The target was the stationary phase growth adaptation protein.

Target sequence: MLDEVMQWKAFEAEDGTIFDLSFLDAKKVTYTHSFAGKPDVSYDFWVTYSCHCFTKDYPHQSEAEQQALAYVSPKETRPFCQQRYILARQHLCQIVENLASAEYTITDAGYGSYITAKVLTDDGETVWYHVPFRVYRERKKYRLHVLSAYPAPERRGGGKIGFFKIAYNLRMGKPLPSNPHK

Starting antibody Fv, numbered sequentially along each chain: VH: QVQLQQSGPRLVRPSQTLSLTCAISGDSDSDVFAYWSWIRQSPSRGLEWLGRTPGISGGINDYAVSVKSRITVNPDTSRNQFTLQLNSVTPEDTALYYCAREEFRLDSGYFYIAYWGQGTLVTVSS VL: QSALTQPASVSGSPGQSITISCTGTSSKPVFLDSLSWYQQHPDKAPKVLLYEVSKRASGVSSRFSGSKSGNTASLTISGLQAEDQADYHCSSSAGVDEWVFGGGTKLTVL

Modelled complex:
């Protein structure tokens, strides 16, 4: 069973509070590559989001805290994380829908995955919002799966890779580009 | 120090739209974790939170369930302000309206209301 | 019918310590963990005192402290002063589309 959920059920806290997750439902995203003097080339991806985008296991959570926050997904049960949820509401879909933009640098994350990051602060404390993802072809459909989304103090990733190089190689059946940056 | 200065009409007729503006001034160290909100206070219902905006492009506003169908909070970063629009008002919407700055705490994921405007008493009556 | 219950009033004499309680409906650790306290003098806007139960906002005297136990959060004011006479509100953020405020407590300094 894959972590590729089409529709996320809301998280319902023990007090009855509802945290809507439908903004992370699967959706089609079109990325368009424009060329001077040539027709545009469009790449349609079905985008899915892992529950890791809004859940987090913390080492020191008590059993009571874990039970109160438990979110059951098809593949696993993980504690709901309001920090990740709020950040995803504000940043995640815009980043993913604009991965081809010059604004977002994509780097090699190893093991056939890629990562981009957005700086959230530029005065005082610096925080990078990381979005690791994978792309693959399933039958005749192109898929983009967001593996996680999380804040961290340091930007991570290997060498740069262009989004349209990734998309082109996927369409042509070529090996996905790699740049481990040594 | 952040200062919030409110403006807008104090009398609104039933069925019309209540519109208020909040101007932001003062020292702001980081706006990425700041949220801009409206809260009202009445003798019958006490303090009542209405909604917030993160004030960033592509961000998602949050609105109280009780007013969600009628409310809009709009940021205006070019003028360093934000607005409240509350549609289809009734006398039940008569209250002292505050704008506020909320702080999103990254380490906890919680909010608190760090700064409050001076308040604007809005009366809804014909 | 607020989900946070406060006593309507409390009183104390200058120099004493007083405690204002804020009790949630049923067991809600997430609600109490986000609990904040606001002071409101007559005809003025509220001002934050504490957030996340016990953390003091900038510029707030150490005479104000907070704690929680079970389903109850508490604001303690030590060394009570005349200017502490005000209304005190507790508040908790419930999810993203709901703030809950207690009904408020009027503190009288005798």
């Amino acid at each position: 069973m894959l972590d590729e959920v089409m529709q996320w059920k809301a998280f319902e806290a023990e007090d009855g509070t509802i945290f809507d997750l439908s903004f992370l439902d699967a959706k089609k995203v079109t990325y368009t590559h424009s060329f001077a003097g040539k027709p545009d080339v469009s790449y349609d991806f079905w985008v899915t989001y892992s529950c890791h985008c809004f859940t987090k296991d913390y080492p020191h959570q008590s059993e009571a805290e874990q039970q109160a926050l438990a979110y059951v997904s098809p593949k696993e049960t993980r504690p709901f994380c309001q920090q990740r949820y709020i950040l995803a509401r504000q940043h995640l879909c815009q980043i993913v829908e604009n991965l081809a933009s010059a604004e977002y640098t994509i780097t090699d994350a190893g093991y056939g995955s890629y990562i981009t990051a957005k700086v959230l602060t530029d005065d005082g404390e610096t925080v990078w919002y990381h979005v690791p993802f994978r792309v693959y072809r399933e039958r005749k459909k192109y898929r983009l799966h967001v593996l996680s989304a999380y804040p961290a103090p340091e930007r991570r990733g290997g060498g740069k890779i262009g989004f349209f190089k990734i998309a082109y190689n996927l369409r042509m059946g070529k090996p996905l580009p790699s740049n481990p940056h040594k | 120090q952040v200062q919030l200065q409110q403006s807008g009409p104090r009398l609104v007729r039933p069925s019309q739209t209540l519109s208020l503006t909040c101007a932001i001034s003062g020292d702001s160290d980081s706006d990425v974790f700041a949220y801009w909100s409206w809260i009202r206070q009445s003798p019958s219902r006490g303090l009542e939170w209405l909604g917030r905006t993160p004030g960033i492009s592509g961000g998602i506003n949050d609105y109280a369930v009780s007013v969600k169908s009628r409310i809009t909070v709009n940021p205006d970063t070019s003028r360093n302000q934000f607005t409240l629009q509350l549609n289809s008002v009734t006398p039940e919407d008569t209250a002292l309206y505050y704008c506020a700055r909320e702080e999103f705490r990254l380490d906890s994921g919680y909010f608190y209301i760090a700064y409050w405007g001076q308040g604007t008493l809005v009366t809804v009556s014909s | 019918q607020s989900a946070l219950t406060q006593p309507a009033s409390v009183s104390g004499s200058p120099g004493q310590s007083i405690t204002i309680s804020c009790t949630g409906t049923s067991s809600k650790p997430v609600f109490l963990d986000s609990l904040s306290w606001y002071q409101q003098h007559p005809d003025k806007a509220p001002k934050v005192l504490l957030y996340e139960v016990s953390k003091r906002a900038s510029g707030v005297s150490s005479r104000f402290s907070g704690s929680k136990s079970g389903n109850t959060a508490s604001l303690t004011i030590s060394g009570l002063q005349a200017e502490d006479q005000a209304d005190y509100h507790c508040s908790s953020s419930a999810g993203v589309d709901e703030w809950v405020f207690g009904g408020g407590t009027k503190l009288t300094v005798l």

Nothing here was measured: all structures and binding effects are computational predictions.

The first mutant combined heavy Phe33 to Glu with heavy Leu106 to Val. Phe33, in CDR-H1, grazed the target's Thr121, while Leu106, in CDR-H3, lay against target Gln83 and Val127 and made a backbone hydrogen bond to Gln83. With both mutations in place, the antibody was predicted to bind far more loosely than the starting design, which remained the reference. No reliable pose emerged, and the blame could not be assigned to either mutation.

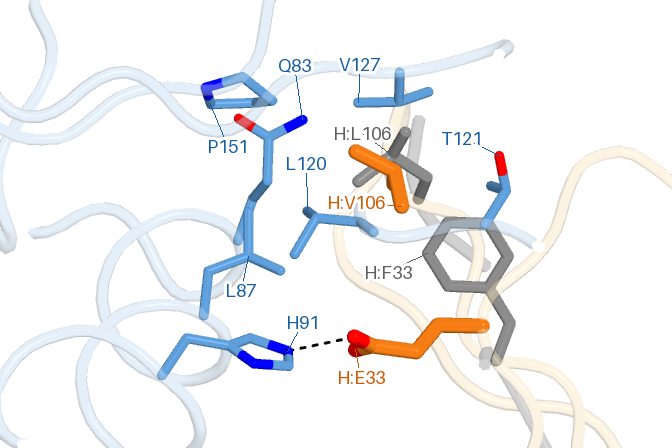
Heavy Phe33 to Glu and Leu106 to Val (old side chains gray, new ones orange), with target residues including Gln83, Thr121 and Val127 in blue. Only one of the repeated predictions is pictured each time, with dashes for its possible hydrogen bonds; a bond that most other predictions lack is treated as absent in the text.

The next paired heavy Tyr35 to Arg in CDR-H1 with heavy Phe111 to Glu in CDR-H3. The two rings rested on a target helix, at Gln90 and Ile86 respectively. Relative to the reference, the pair greatly weakened the predicted association. The antibody could not be placed with confidence, perhaps because charged side chains were poor substitutes for broad aromatic surfaces.

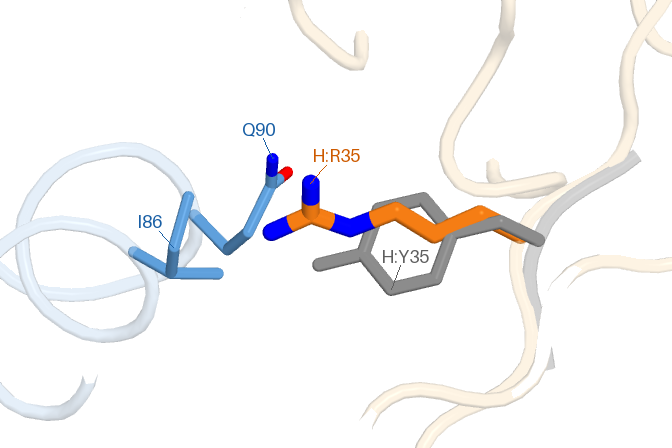
Heavy Tyr35 to Arg, overlaid on the reference pose beside target Ile86 and Gln90.

Heavy Phe33 to Tyr added a hydroxyl to the ring that brushed target Thr121. In the model, this appeared to leave the antibody much worse at binding. There was no dependable pose to inspect, but the position may have had little tolerance for extra length or polarity.

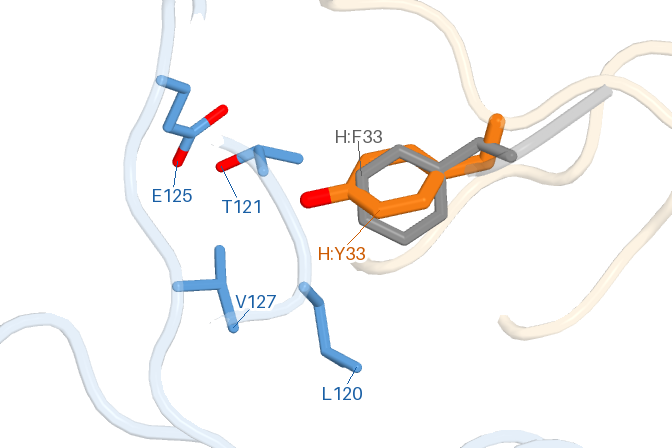
Heavy Phe33 to Tyr, overlaid on the reference pose near target Leu120, Thr121, Glu125 and Val127.

Heavy Gly109 to Leu put a side chain on a CDR-H3 residue whose backbone hydrogen-bonded to target Gln82. After this mutation, the antibody was expected to bind far more loosely. Its placement became uncertain. Glycine allows tight spaces and backbone angles that leucine does not, and the loop may have needed either.

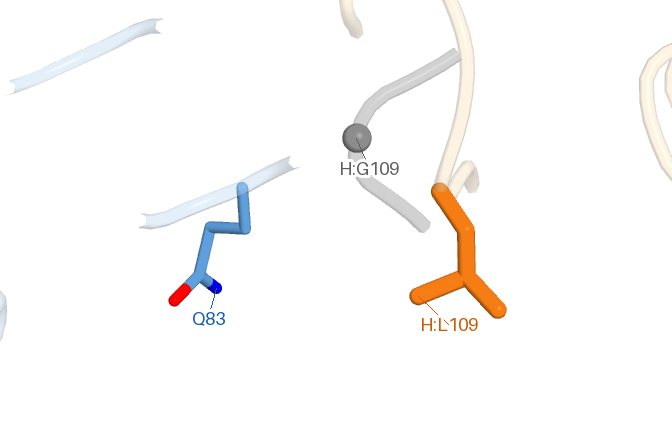
Heavy Gly109 to Leu, overlaid on the reference pose next to target Gln83.

Heavy Tyr35 to Gly removed the ring that leaned on target Gln90. Once it was gone, predicted binding was much looser, and no convincing pose remained. Since this mutation came alone, it suggested that the tyrosine mattered in its own right, as a contact with the helix or as support for the neighboring loops.

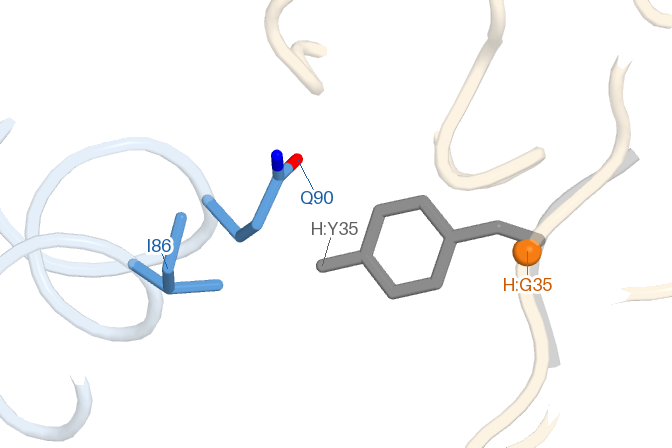
Heavy Tyr35 to Gly, overlaid on the reference pose with target Ile86 and Gln90.

Light Val30 to Arg changed a CDR-L1 residue that had no consistent contact with the target. Compared with the reference, it greatly strengthened the computed association, and this mutant became the new reference. The arginine just reached target Glu65 and Ala68. Attraction to the glutamate may have helped, though such faint contacts hardly explained so large a gain.

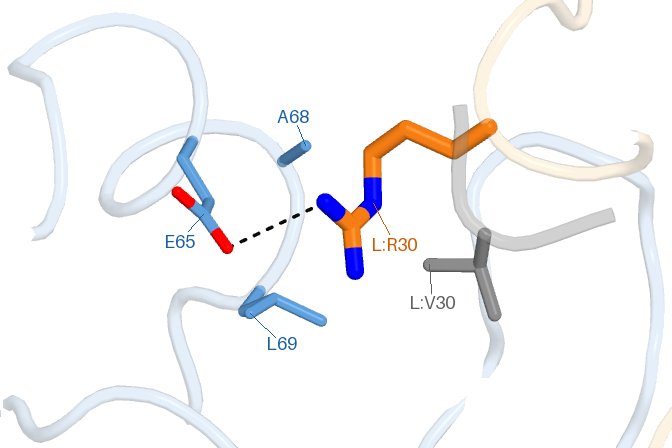
Light Val30 to Arg, with target Glu65, Ala68 and Leu69.

On that background came heavy Val32 to Thr and heavy Glu103 to Asn. Val32, in CDR-H1, sat against target Leu120, while Glu103, in CDR-H3, had no steady partner on the target. The modelled antibody appeared better at binding, and both mutations were carried forward.

Thr32 kept the Leu120 contact and hydrogen-bonded to the backbone of target Thr121 through both its hydroxyl and its own backbone. Heavy Phe33 also settled against target Leu87, while Asn103 made no lasting contact. Threonine offers a hydrogen bond in nearly valine's shape, but removing a negative charge near target Asp122 and Asp123 could also have helped, so neither mutation earned sole credit.

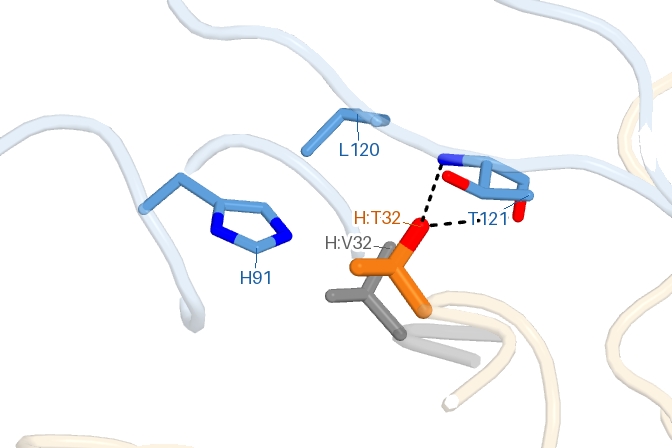
Heavy Val32 to Thr, with target His91, Leu120 and Thr121.

Light Phe31 to Arg replaced a CDR-L1 ring that by then only skimmed target Asp15. After the swap, the antibody was predicted to bind more tightly, and this mutant took over as the reference. Arg31 lightly touched target Asp15 and Thr17, and a positive charge plausibly suited that acidic neighborhood better.

Elsewhere, heavy Tyr35 gained a hydrogen bond to target Arg89 and light Ala94 met target Thr17. Against that, heavy Arg52 came close to the like-charged Arg89, and two hydrogen bonds disappeared: heavy Asp31 to target Asp123, and the backbone-to-backbone link from heavy Thr32 to target Thr121.

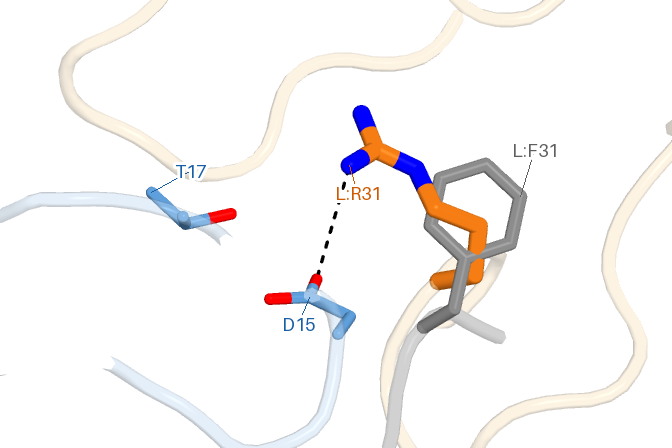
Light Phe31 to Arg, with target Asp15 and Thr17.

Heavy Asn103 to Pro altered a residue now in glancing contact with target Asp122 and Asp123. With proline installed, computed binding was far looser. The proline had no steady target contact, but so small a loss seemed insufficient as an explanation. Its rigid backbone and missing amide hydrogen may have disturbed CDR-H3.

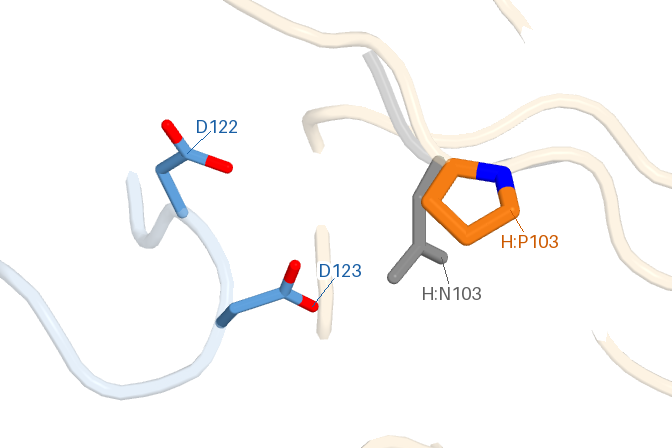
Heavy Asn103 to Pro, with target Asp122 and Asp123.

Heavy Thr32 to Leu replaced a residue that hydrogen-bonded through its backbone to target His91 and through its hydroxyl to the backbone of target Thr121. Relative to the reference, this weakened the predicted association. Leucine rested on target Leu120 but made neither bond, suggesting that a greasy contact did not make up for the polar ones.

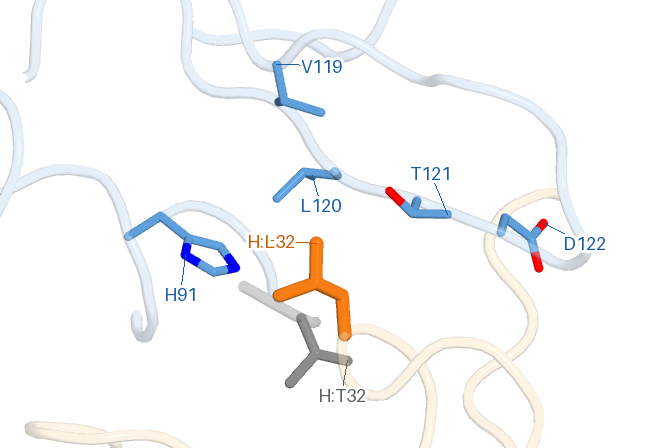
Heavy Thr32 to Leu, with target His91 and Val119 through Asp122.

Heavy Ile60 to Gly stripped away a CDR-H2 side chain that nestled against target Phe23 and Arg89. In the model, the antibody came out much worse at binding. Glycine merely brushed target Gln90. Light Val96 picked up a contact with Arg89, but the hydrogen bonds from heavy Tyr35 to Arg89 and from light Ala94 to target Gln82 were lost. Isoleucine had probably supplied useful nonpolar cover for the target's ring and arginine stem.

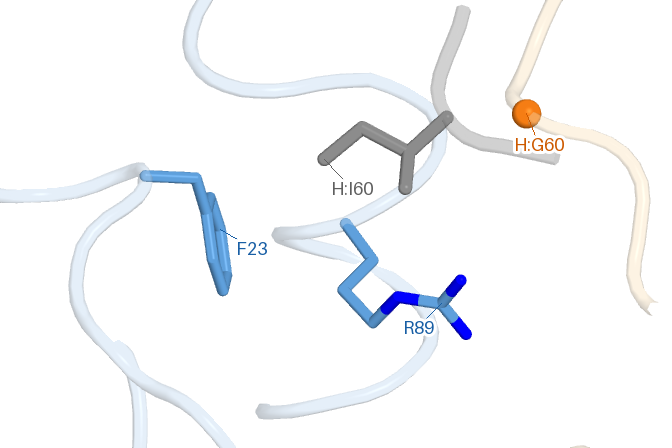
Heavy Ile60 to Gly, with target Phe23 and Arg89.

Heavy Phe33 to Tyr was then combined with heavy Tyr110 to Asn. In this reference, Phe33 was tucked against target Leu87, Leu120 and Asp122, while Tyr110, in CDR-H3, grazed target Gln82. After both mutations, binding was expected to be far looser.

The pose shifted. Tyr33 kept Leu120 and Asp122 but lost Leu87, Asn110 still grazed Gln82, and the same heavy Tyr35 and light Ala94 hydrogen bonds vanished. A hydroxyl may have fitted poorly among the leucines, in line with the earlier single mutant, although Asn110 could have contributed.

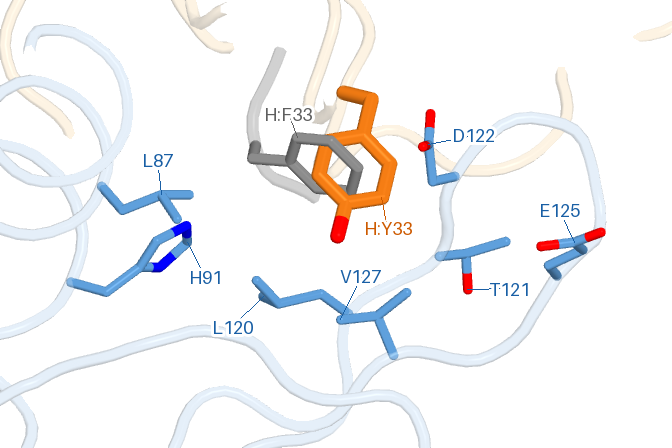
Heavy Phe33 to Tyr, with target residues including Leu87, Leu120 and Asp122.

Another mutant joined heavy Thr32 to Gln with heavy Ile60 to Trp, enlarging both the residue bonded to target His91 and Thr121 and the one covering target Phe23 and Arg89. Once both were in place, the antibody was predicted to bind much more loosely.

Gln32 lay against target His91 and Leu120 and made a backbone hydrogen bond to target Gln90, while Trp60 kept isoleucine's partners and added target Asp20. However, threonine's hydrogen bonds were gone, as were those from heavy Tyr35 and light Ala94. Extra bulk at either site may have spoiled the fit.

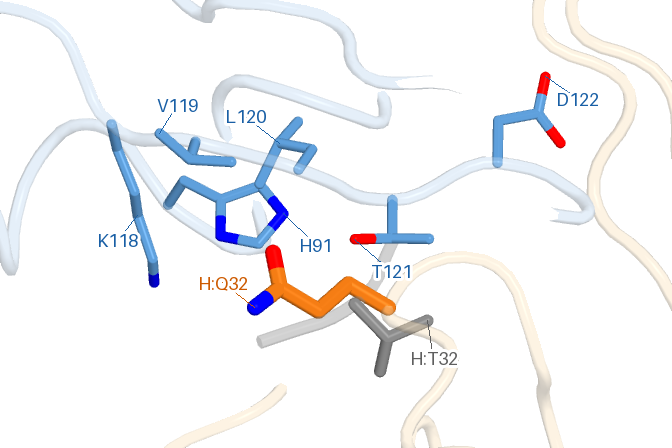
Heavy Thr32 to Gln, with target His91 and Lys118 through Asp122.

Heavy Gly109 to Leu was also tried on the updated reference, where the glycine backbone still bonded to target Gln82. Against that reference, it sharply weakened the computed association. The Gln82 bond survived, and heavy Arg105 and Leu106 gained polar links to target Asp123 and Asp122, respectively. But heavy Phe104 left target Leu87, and heavy Tyr35 lost its bond to target Arg89. The loop seemed to have accommodated leucine by rearranging at a cost.

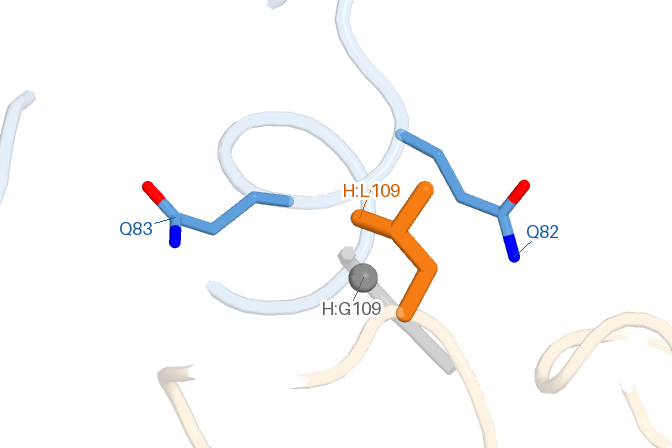
Heavy Gly109 to Leu, with target Gln82 and Gln83.

Heavy Ala34 to Gly trimmed a CDR-H1 residue that scarcely reached target Gln90. In the model, the antibody appeared no better or worse at binding, so the reference stood. Gly34 made a backbone hydrogen bond to Gln90, and heavy Ile56 and Leu106 met target Gln94 and Leu87. Meanwhile, light Lys28 left target Asp15, and heavy Tyr35 lost its bond to target Arg89. Gains and losses may have cancelled, and the result suggested that losing the Tyr35 bond did not by itself explain the earlier setbacks.

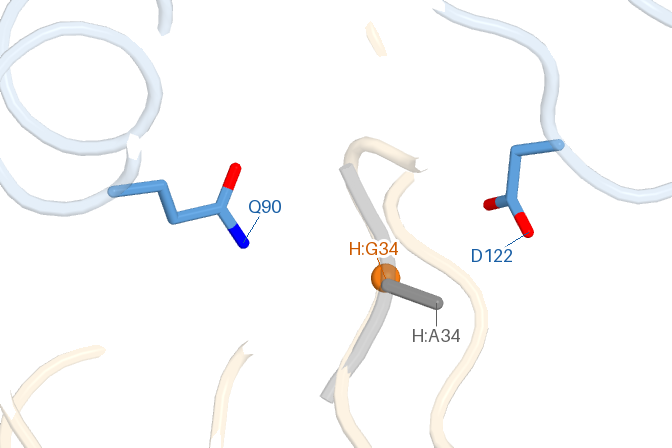
Heavy Ala34 to Gly, with target Gln90 and Asp122.

The best design overall carried light Val30 to Arg, light Phe31 to Arg, heavy Val32 to Thr and heavy Glu103 to Asn. It had a confidently modelled interface and was predicted to bind far better than the start.

Its sequence: VH: QVQLQQSGPRLVRPSQTLSLTCAISGDSDSDTFAYWSWIRQSPSRGLEWLGRTPGISGGINDYAVSVKSRITVNPDTSRNQFTLQLNSVTPEDTALYYCARENFRLDSGYFYIAYWGQGTLVTVSS VL: QSALTQPASVSGSPGQSITISCTGTSSKPRRLDSLSWYQQHPDKAPKVLLYEVSKRASGVSSRFSGSKSGNTASLTISGLQAEDQADYHCSSSAGVDEWVFGGGTKLTVL

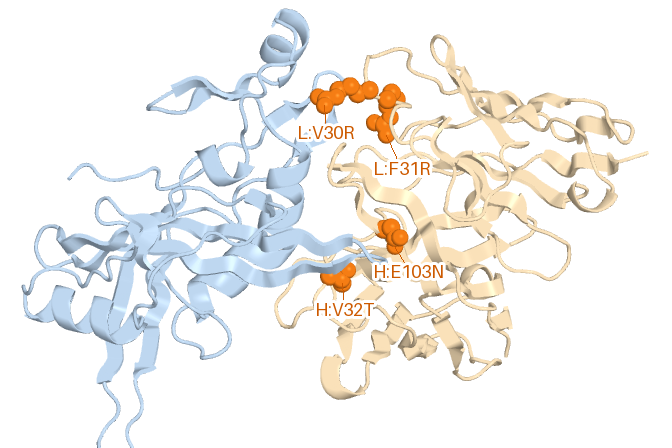
The whole final complex, with the target pale blue, the antibody pale orange and side chains that differ from the start as orange spheres.

The predictions favored a binder that covered the target's helical stretch from Gln82 to His91 with aromatic and nonpolar side chains. Single mutants supported heavy Phe33, Tyr35 and Ile60, while the case for heavy Phe104, Leu106 and Phe111 and light Val96 rested mainly on their contacts. Salt bridges from heavy Asp62 to target Arg89 and from heavy Arg101 to target Asp122 flanked this core, though neither was tested.

Around it, the predictions favored arginines at light 30 and 31 near acidic target residues, glycine at heavy 109, and a small hydrogen-bonding threonine at heavy 32 together with a neutral asparagine at heavy 103. They argued against a polar group at heavy 33, removing the side chain at heavy 35 or 60, proline at heavy 103, and added bulk at heavy 32 or 109, even when that bulk brought new contacts.